User: Which surface does this minibinder cover on the head-to-tail stopper from an unclassified Jujuvirus?

Target: MRTFRQEQHRGWGNTIDWSTPPGEVRRGVRRRKVVVGRLVGWLPSKPDVGDRVVTPMKSGRNAIFEVTAVEHAPSVWDMFWADVRLLGYEGEAIAS

Starting binder: SAGEERYDQVRRALEEDIQELKKAAEEPFPGIPEDYLRELGEKADALQRDVREIVAGGEIGPPELQRLARLLREAVELHRELVERRRRALAAQ

This is the structural model for those sequences.
Amino acid sequence: MRTFRQEQHRGWGNTIDWSTPPGEVRRGVRRRKVVVGRLVGWLPSKPDVGDRVVTPMKSGRNAIFEVTAVEHAPSVWDMFWADVRLLGYEGEAIAS
Amino acid sequence: SAGEERYDQVRRALEEDIQELKKAAEEPFPGIPEDYLRELGEKADALQRDVREIVAGGEIGPPELQRLARLLREAVELHRELVERRRRALAAQ
């Protein structure tokens, strides 16, 4: 498991950034509320499922997201999209 | 700049993927419906128009790169669906 800190990957063109900002959705047959989003990024060592992304929120807390799916662009060697779900906040208990 | 180089890289990849989709949409494939291929061609044409609009706007910046990246994801998804349909069609031979 690797953890990517979005603040270390900011800068136009060489970033991890939101393709779809985090938002609540209802998921599964129980229709539980989860917070999900999609990242786009350019990294030679792309994330894998189960990796984590830490990103600052407006509250000043760092949110911890789990990567649930990864798709890479075949024609752009370091480009990927990652689906993520919110696990919790840094320094607090994390949902599993 | 790194951002301008990235814009150009993504734009070129997207235009190449669009041409491959258009080419694939024009080639009959046993076991793949003609309606699907027609729709694929229409989607590729729409992607091409969207790319041309972005480029014609003349601006190169973070919003333009994000728009191109979203279009590229759509093209990649269309290619993946096409590849999966071809795989299923061949397996049914």

Expert: It covers a patch of strands and loops that includes the target's W12, W42, M79 and W81, with charged R38, E71 and D78 nearby. The binder's third helix supplies most of the contacts, helped by its first helix and the loop around position 60. All structures and binding effects here are computed, and none has been tested experimentally.

User: Taking the starting binder as the current lead, what does G3K+L65G+R70K do?

Expert: It is predicted to destabilize the complex greatly, leaving no reliable pose. In the binder's third helix, L65 rests against the target's W12 and W42, whereas G3 and R70 only graze the target. Glycine removes that hydrophobic side chain and may loosen the helix, though any of the mutations could contribute.

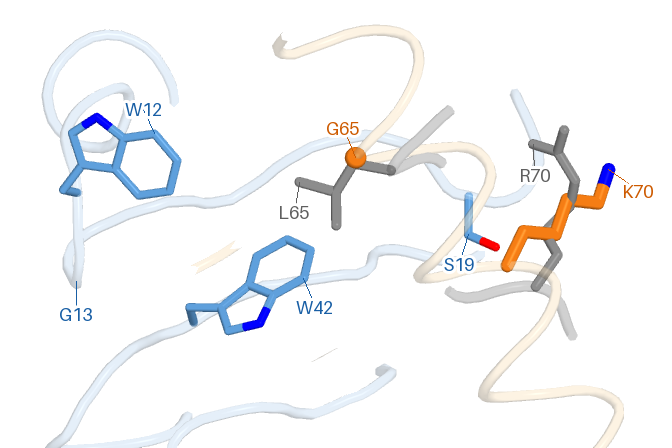
L65G and R70K near the target's W12, G13, S19 and W42, with old side chains gray, new ones orange and target residues blue. Here and below, any dashes link polar atoms that lie close in one sampled model; only those that persist from model to model count as bonds in the text.

User: What about G3A+I60Q+G61S?

Expert: This mutant is a far poorer predicted binder, with no dependable placement. The binder's loop residue I60 lies against the target's W12, which G3 and G61 only brush. Polar glutamine may suit that ring less well, or the loop may need its glycine.

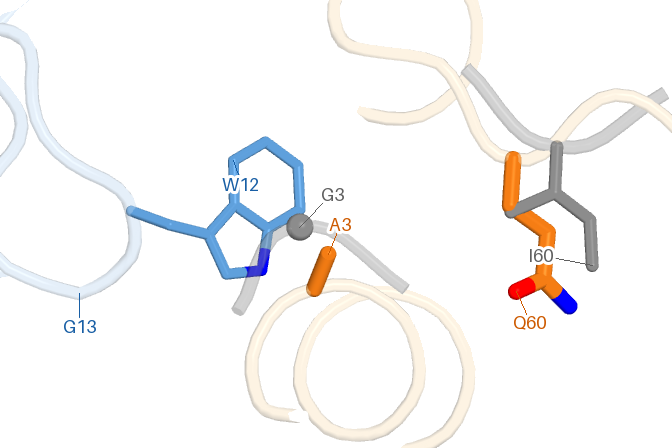
G3A and I60Q beside the target's W12 and G13.

User: And Q9E+L72E+E77R?

Expert: The calculation strongly disfavors it and cannot settle on a pose. The binder's Q9 contacts the target's V76, and its L72 sits on the target's M79 and W81. Burying a charge there would be costly, perhaps outweighing any relief from reversing the binder's E77 near the target's E71.

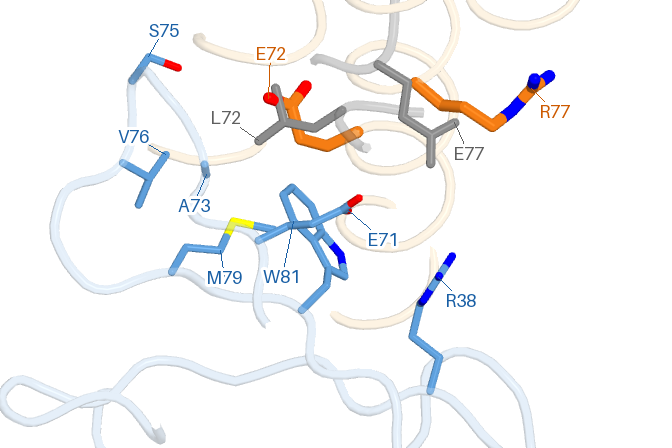
L72E and E77R with the target's E71, M79 and W81.

User: How does R6K+Q9L+V76E fare?

Expert: It comes out far behind in the prediction, without a trustworthy pose. The binder's R6, in the first helix, hydrogen-bonds to the target's G13 backbone, lies on W42 and pairs with D78. Lysine keeps the charge but changes the geometry, while V76E puts an acid against the target's nonpolar P74. Neither can be separated from Q9L.

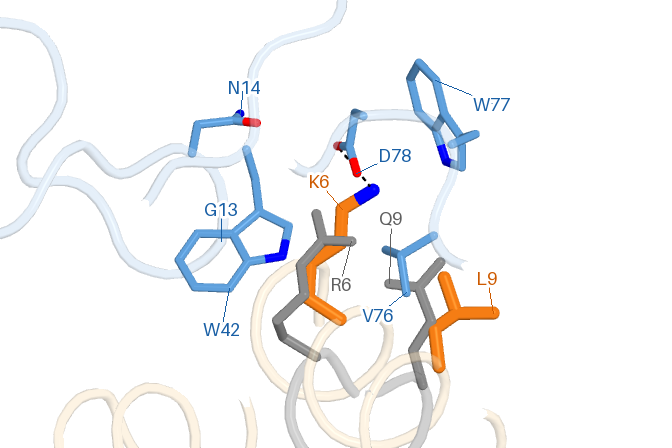
R6K and Q9L near the target's G13, W42, V76 and D78.

User: What happens with Q66W?

Expert: It is predicted to stabilize the complex and becomes the current lead. Glutamine in the third helix only skims the target's D17, W18, S19 and V40, whereas tryptophan settles against D17, probably filling unused space. Elsewhere, the binder's A69 gains a backbone hydrogen bond with the target's W81, and its R73 a salt bridge with D83, although its R80 stops packing against E71.

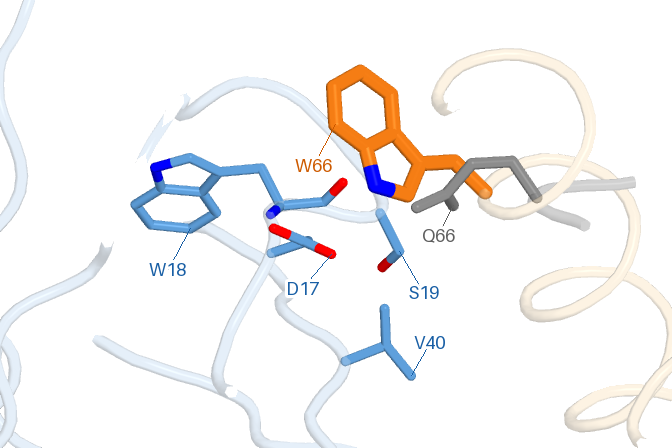
Q66W beside the target's D17, W18, S19 and V40.

User: What does G61M do on that background?

Expert: The calculation disfavors it heavily, and the pose becomes uncertain. The binder's G61 has only glancing contact with the target's W12, so lost contacts explain little. The loop may need a backbone shape that glycine adopts easily, or lack room for a side chain.

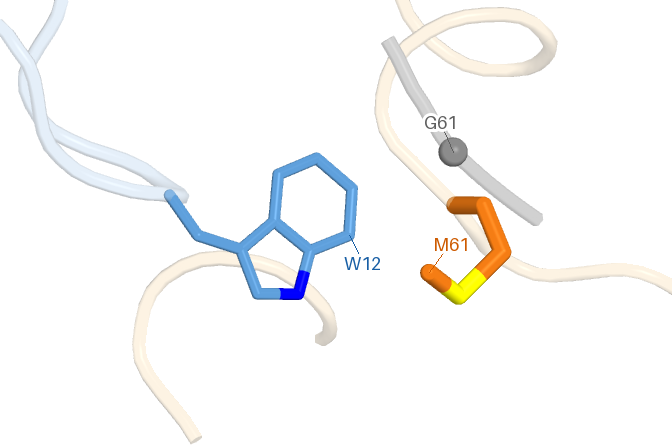
G61M next to the target's W12.

User: How about Q19R+I60V+R70W?

Expert: This is a better predicted binder and takes over as the current lead. The binder's R70 has no lasting target contact, but W70 hydrogen-bonds to the target's S19 and lies against S19, R38 and W81. A broad ring suits both arginine and tryptophan neighbors, making R70W the likeliest contributor, though it is not isolated. Binder position 19 stays off the interface, position 60 still brushes W12, and R73 loses its bridge to the target's D83.

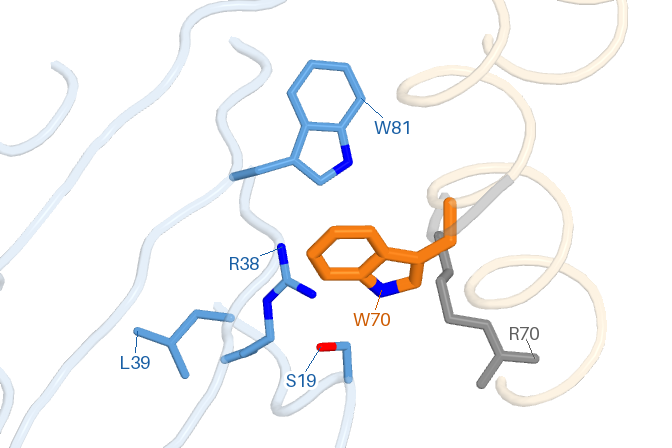
R70W among the target's S19, R38, L39 and W81.

User: And V60W+G61V+W70H?

Expert: It falls far behind in the prediction, with no convincing pose. Histidine offers less surface than the binder's W70 to the target's R38 and W81. The loop by the target's W12 also gains bulk and loses its glycine, which could be enough, given G61M.

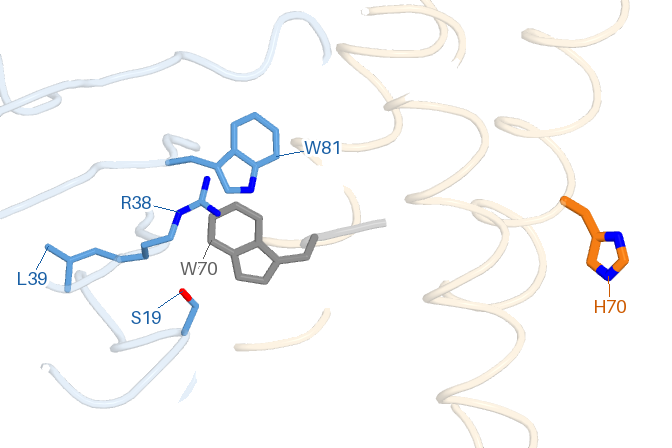
W70H, overlaid on the current lead's pose, with the target's S19, R38, L39 and W81.

User: What is the result for L65M+L72E+E77D?

Expert: A large destabilization is predicted, and no pose is reliable. L65M stays hydrophobic by the target's W12 and W42, and E77D stays acidic near its E71. That leaves L72E, again placing charge against the target's M79 and W81, as the main suspect.

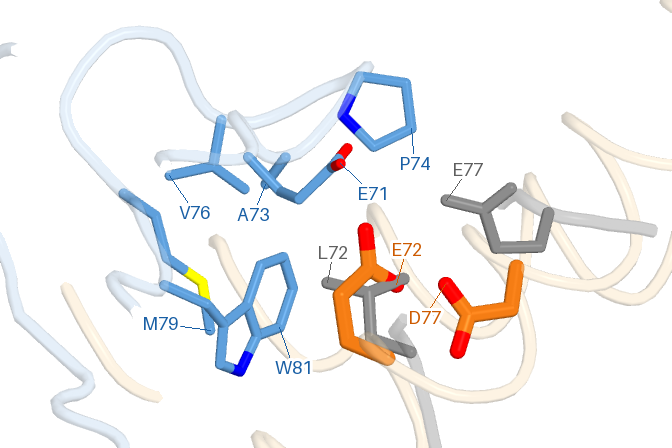
L72E and E77D near the target's E71, M79 and W81.

User: What about R6N alone?

Expert: The calculation favors it, making it the current lead. The binder's arginine gives up the target's G13 and its salt bridge with D78, but asparagine keeps W42 and hydrogen-bonds to the target's R10, including its backbone. The binder's E5 also pairs with that arginine, and its A69 meets V40, while its W70 stops packing on S19. A short, neutral amide plausibly lets the target's R10 approach.

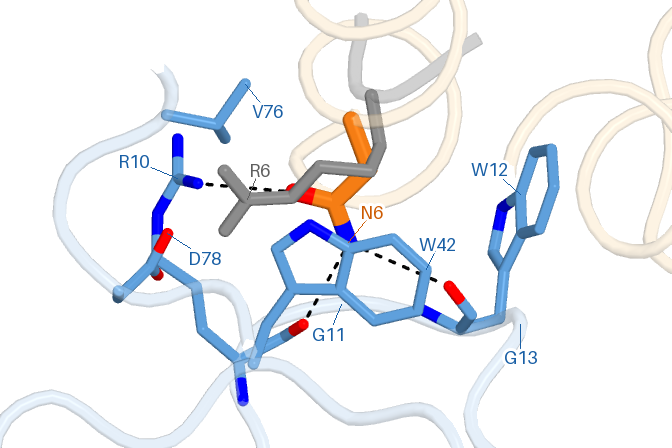
R6N with the target's R10, G13, W42 and D78.

User: How does E4V+L65G+R73K compare?

Expert: It is a poorer predicted binder. Binder positions 4 and 65 both lose the target's W12, and 65 also loses W42. K73 preserves arginine's salt bridge to the target's E71 and its contact with W81. The binder's V60 leaves W12 too, and its W66 shifts from D17 to W12, so disturbed packing around that ring is the likely cost.

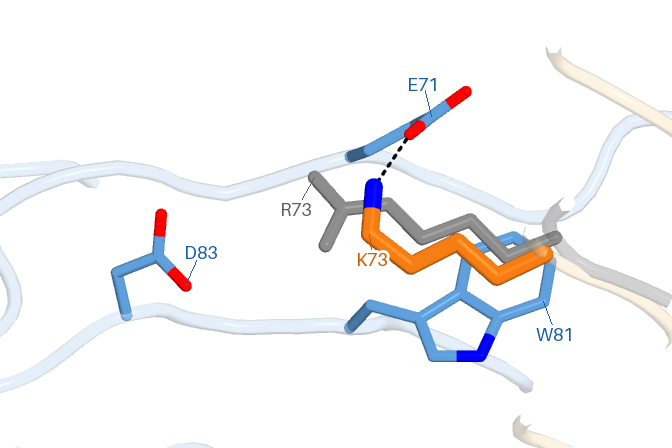
R73K beside the target's E71, W81 and D83.

User: And N6T+Q9L+E77I?

Expert: The prediction puts it far behind, with no secure placement. Threonine may be unable to reproduce the hydrogen bonds from the binder's N6 to the target's R10. Q9L alters a marginal contact, and E77I removes a like charge near the target's E71, but their separate effects are unknown.

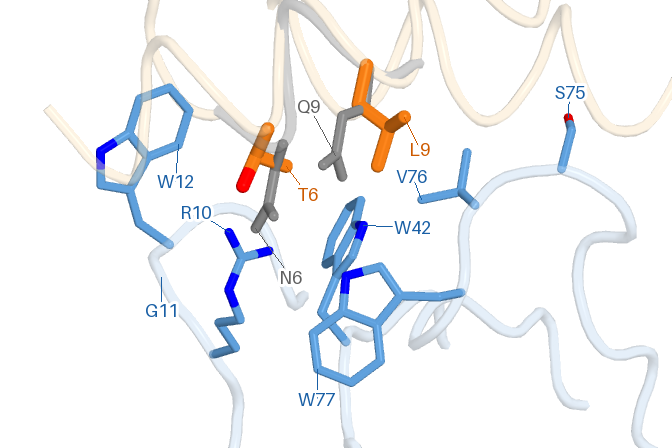
N6T and Q9L, overlaid on the current lead's pose, near the target's R10, W42 and V76.

User: What does A2Q do?

Expert: Predicted binding is essentially unchanged, so the current lead stays. At the start of the first helix, alanine grazes the target's R10 and G11, while glutamine rests on both and hydrogen-bonds to R10. The binder's R73 regains the target's D83, but its E5 loses the salt bridge to R10, so gains and losses may cancel.

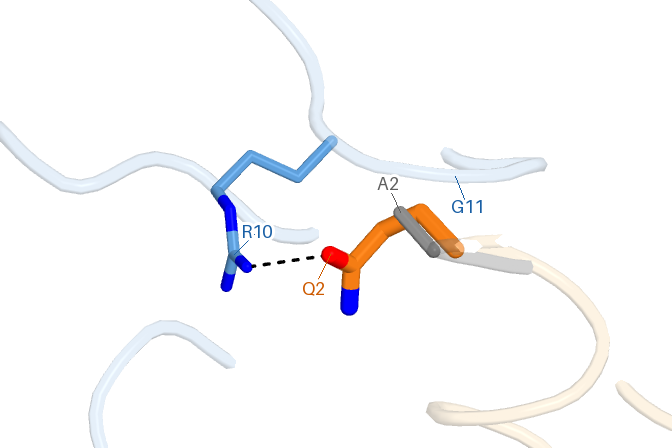
A2Q beside the target's R10 and G11.

User: What about V10S?

Expert: It is strongly disfavored by the calculation, which finds no credible pose. The binder's V10, in the first helix, sits against the target's M79. Serine is smaller, polar and a weak helix former, so it probably leaves that methionine poorly covered and may weaken the binder's own fold.

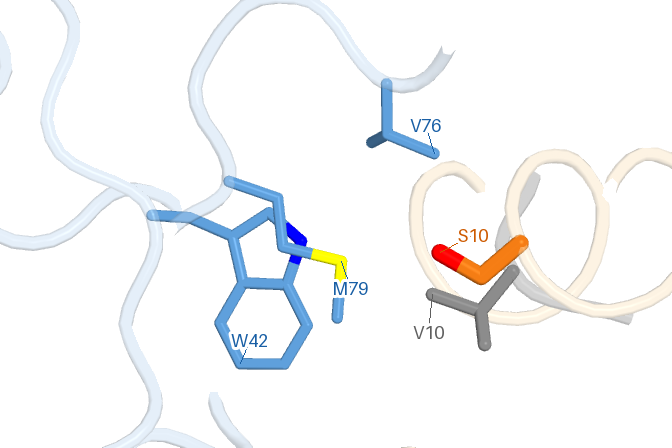
V10S, overlaid on the current lead's pose, with the target's W42, V76 and M79.

User: And E4D?

Expert: This mutant is a much poorer predicted binder, lacking a dependable pose. The binder's E4 lies against the target's W12, and aspartate is shorter and less suited to helices. However, the E4V mutant also loses that contact and suffers less, so the contacts alone don't explain the size of the drop.

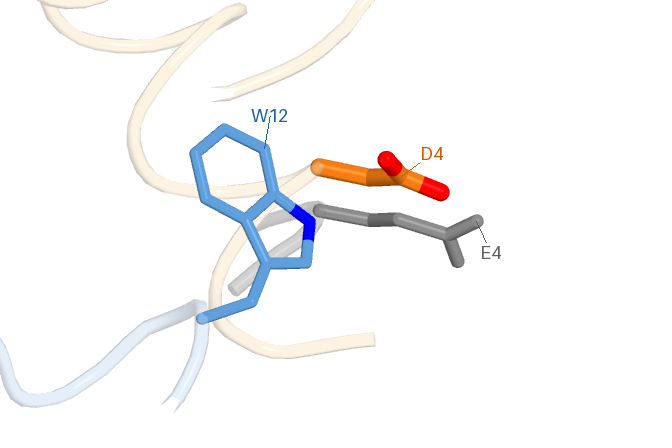
E4D next to the target's W12.

User: How does N6M+V60Q+W70R turn out?

Expert: It is predicted to destabilize the complex severely, leaving the pose unresolved. Methionine lacks the amide that the binder's N6 offers the target's R10, glutamine puts polarity against the target's W12, and arginine replaces a ring lying on its R38, L39 and W81. Each could hurt.

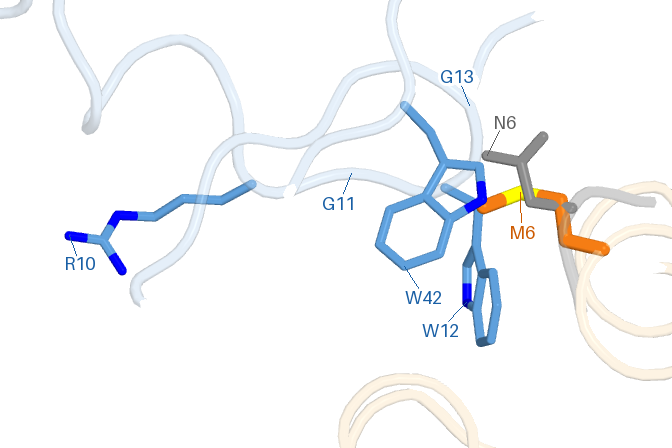
N6M near the target's R10, W12 and W42.

User: What about D50N+A69S+L72Y?

Expert: It comes out ahead in the prediction and becomes the current lead. The binder's Y72 keeps leucine's contacts with the target's M79 and W81, adds A73 and hydrogen-bonds to the S75 backbone. A nonpolar ring with a polar tip suits that spot, so it may drive the gain, though it is not isolated. The binder's S69 retains alanine's contacts with V40 and W81, N50 stays off the interface, and Q9 gains a hydrogen bond to the target's R10.

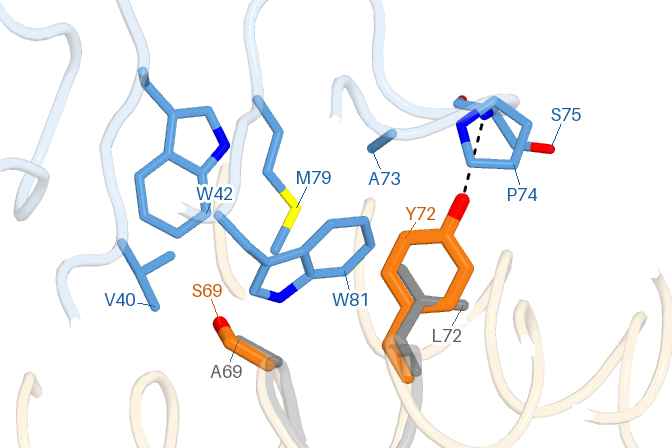
L72Y and A69S with the target's V40, A73, S75, M79 and W81.

User: And E5A+W66N+R73W?

Expert: The calculation disfavors it. The binder loses the salt bridge from E5 to the target's R10, and N66 only skims a surface where tryptophan covers T15, I16, D17 and V40. W73 keeps the target's W81 and adds R38, but trades the E71 salt bridge for a hydrogen bond. The binder's Q9 and S69 also lose contacts, and extra packing by its W70 and Y72 apparently cannot compensate.

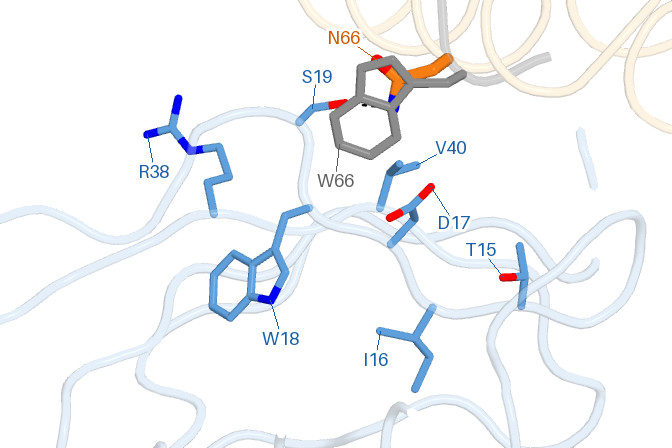
W66N beside the target's T15, I16, D17 and V40.

User: What does A2D do?

Expert: It comes out level in the prediction and is not carried forward. The binder's aspartate rests against the target's R10, which alanine only brushes, but no salt bridge appears. As with A2Q, closer contact here brings no evident benefit.

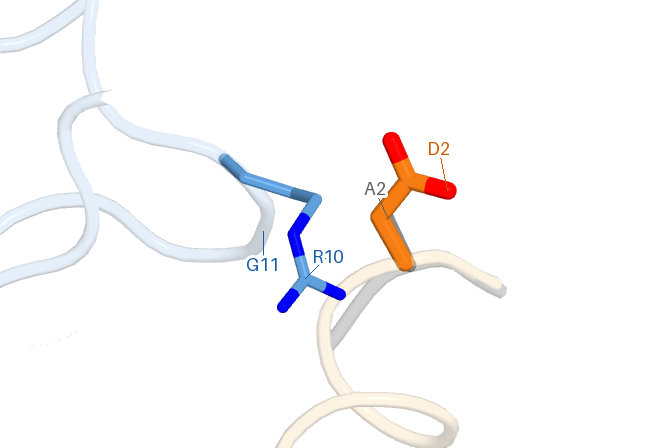
A2D beside the target's R10 and G11.

User: Which design is best overall, and what does this target want from a binder?

Expert: The best carries R6N+Q19R+D50N+I60V+Q66W+A69S+R70W+L72Y. It is a far better predicted binder than the start, with a confidently modeled interface.

Final binder: SAGEENYDQVRRALEEDIRELKKAAEEPFPGIPEDYLRELGEKADALQRNVREIVAGGEVGPPELWRLSWLYREAVELHRELVERRRRALAAQ

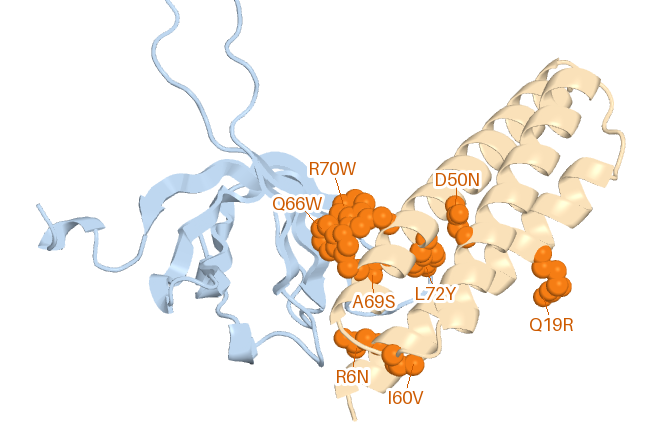
The whole final complex, with the target pale blue, the binder pale orange and side chains that differ from the start as orange spheres.

The predictions favor aromatic side chains along the binder's third helix: W66 over the target's T15 to D17 and V40, W70 against R38 and W81, and Y72 on M79 and W81. Of these, only Q66W is supported by a single mutation. They also favor hydrophobic binder residues at 60 and 65 around the target's W12, at 10 against M79 and at 76 against P74, with a small residue at 69 by V40.

Among polar contacts, the favored pattern is the binder's N6, supported by E5 and Q9, engaging the target's R10, while its R73 and R80 pair with the target's E71. Binder position 2 appears tolerant, and no mutant removing the charge at E77 shows a benefit, although all carry other mutations.

The calculations argue against G61M, V10S and E4D individually. With less certainty, because they come in combinations, they argue against an acid at binder position 72, glycine at 65, glutamine at 60, and giving up either tryptophan at 66 or 70.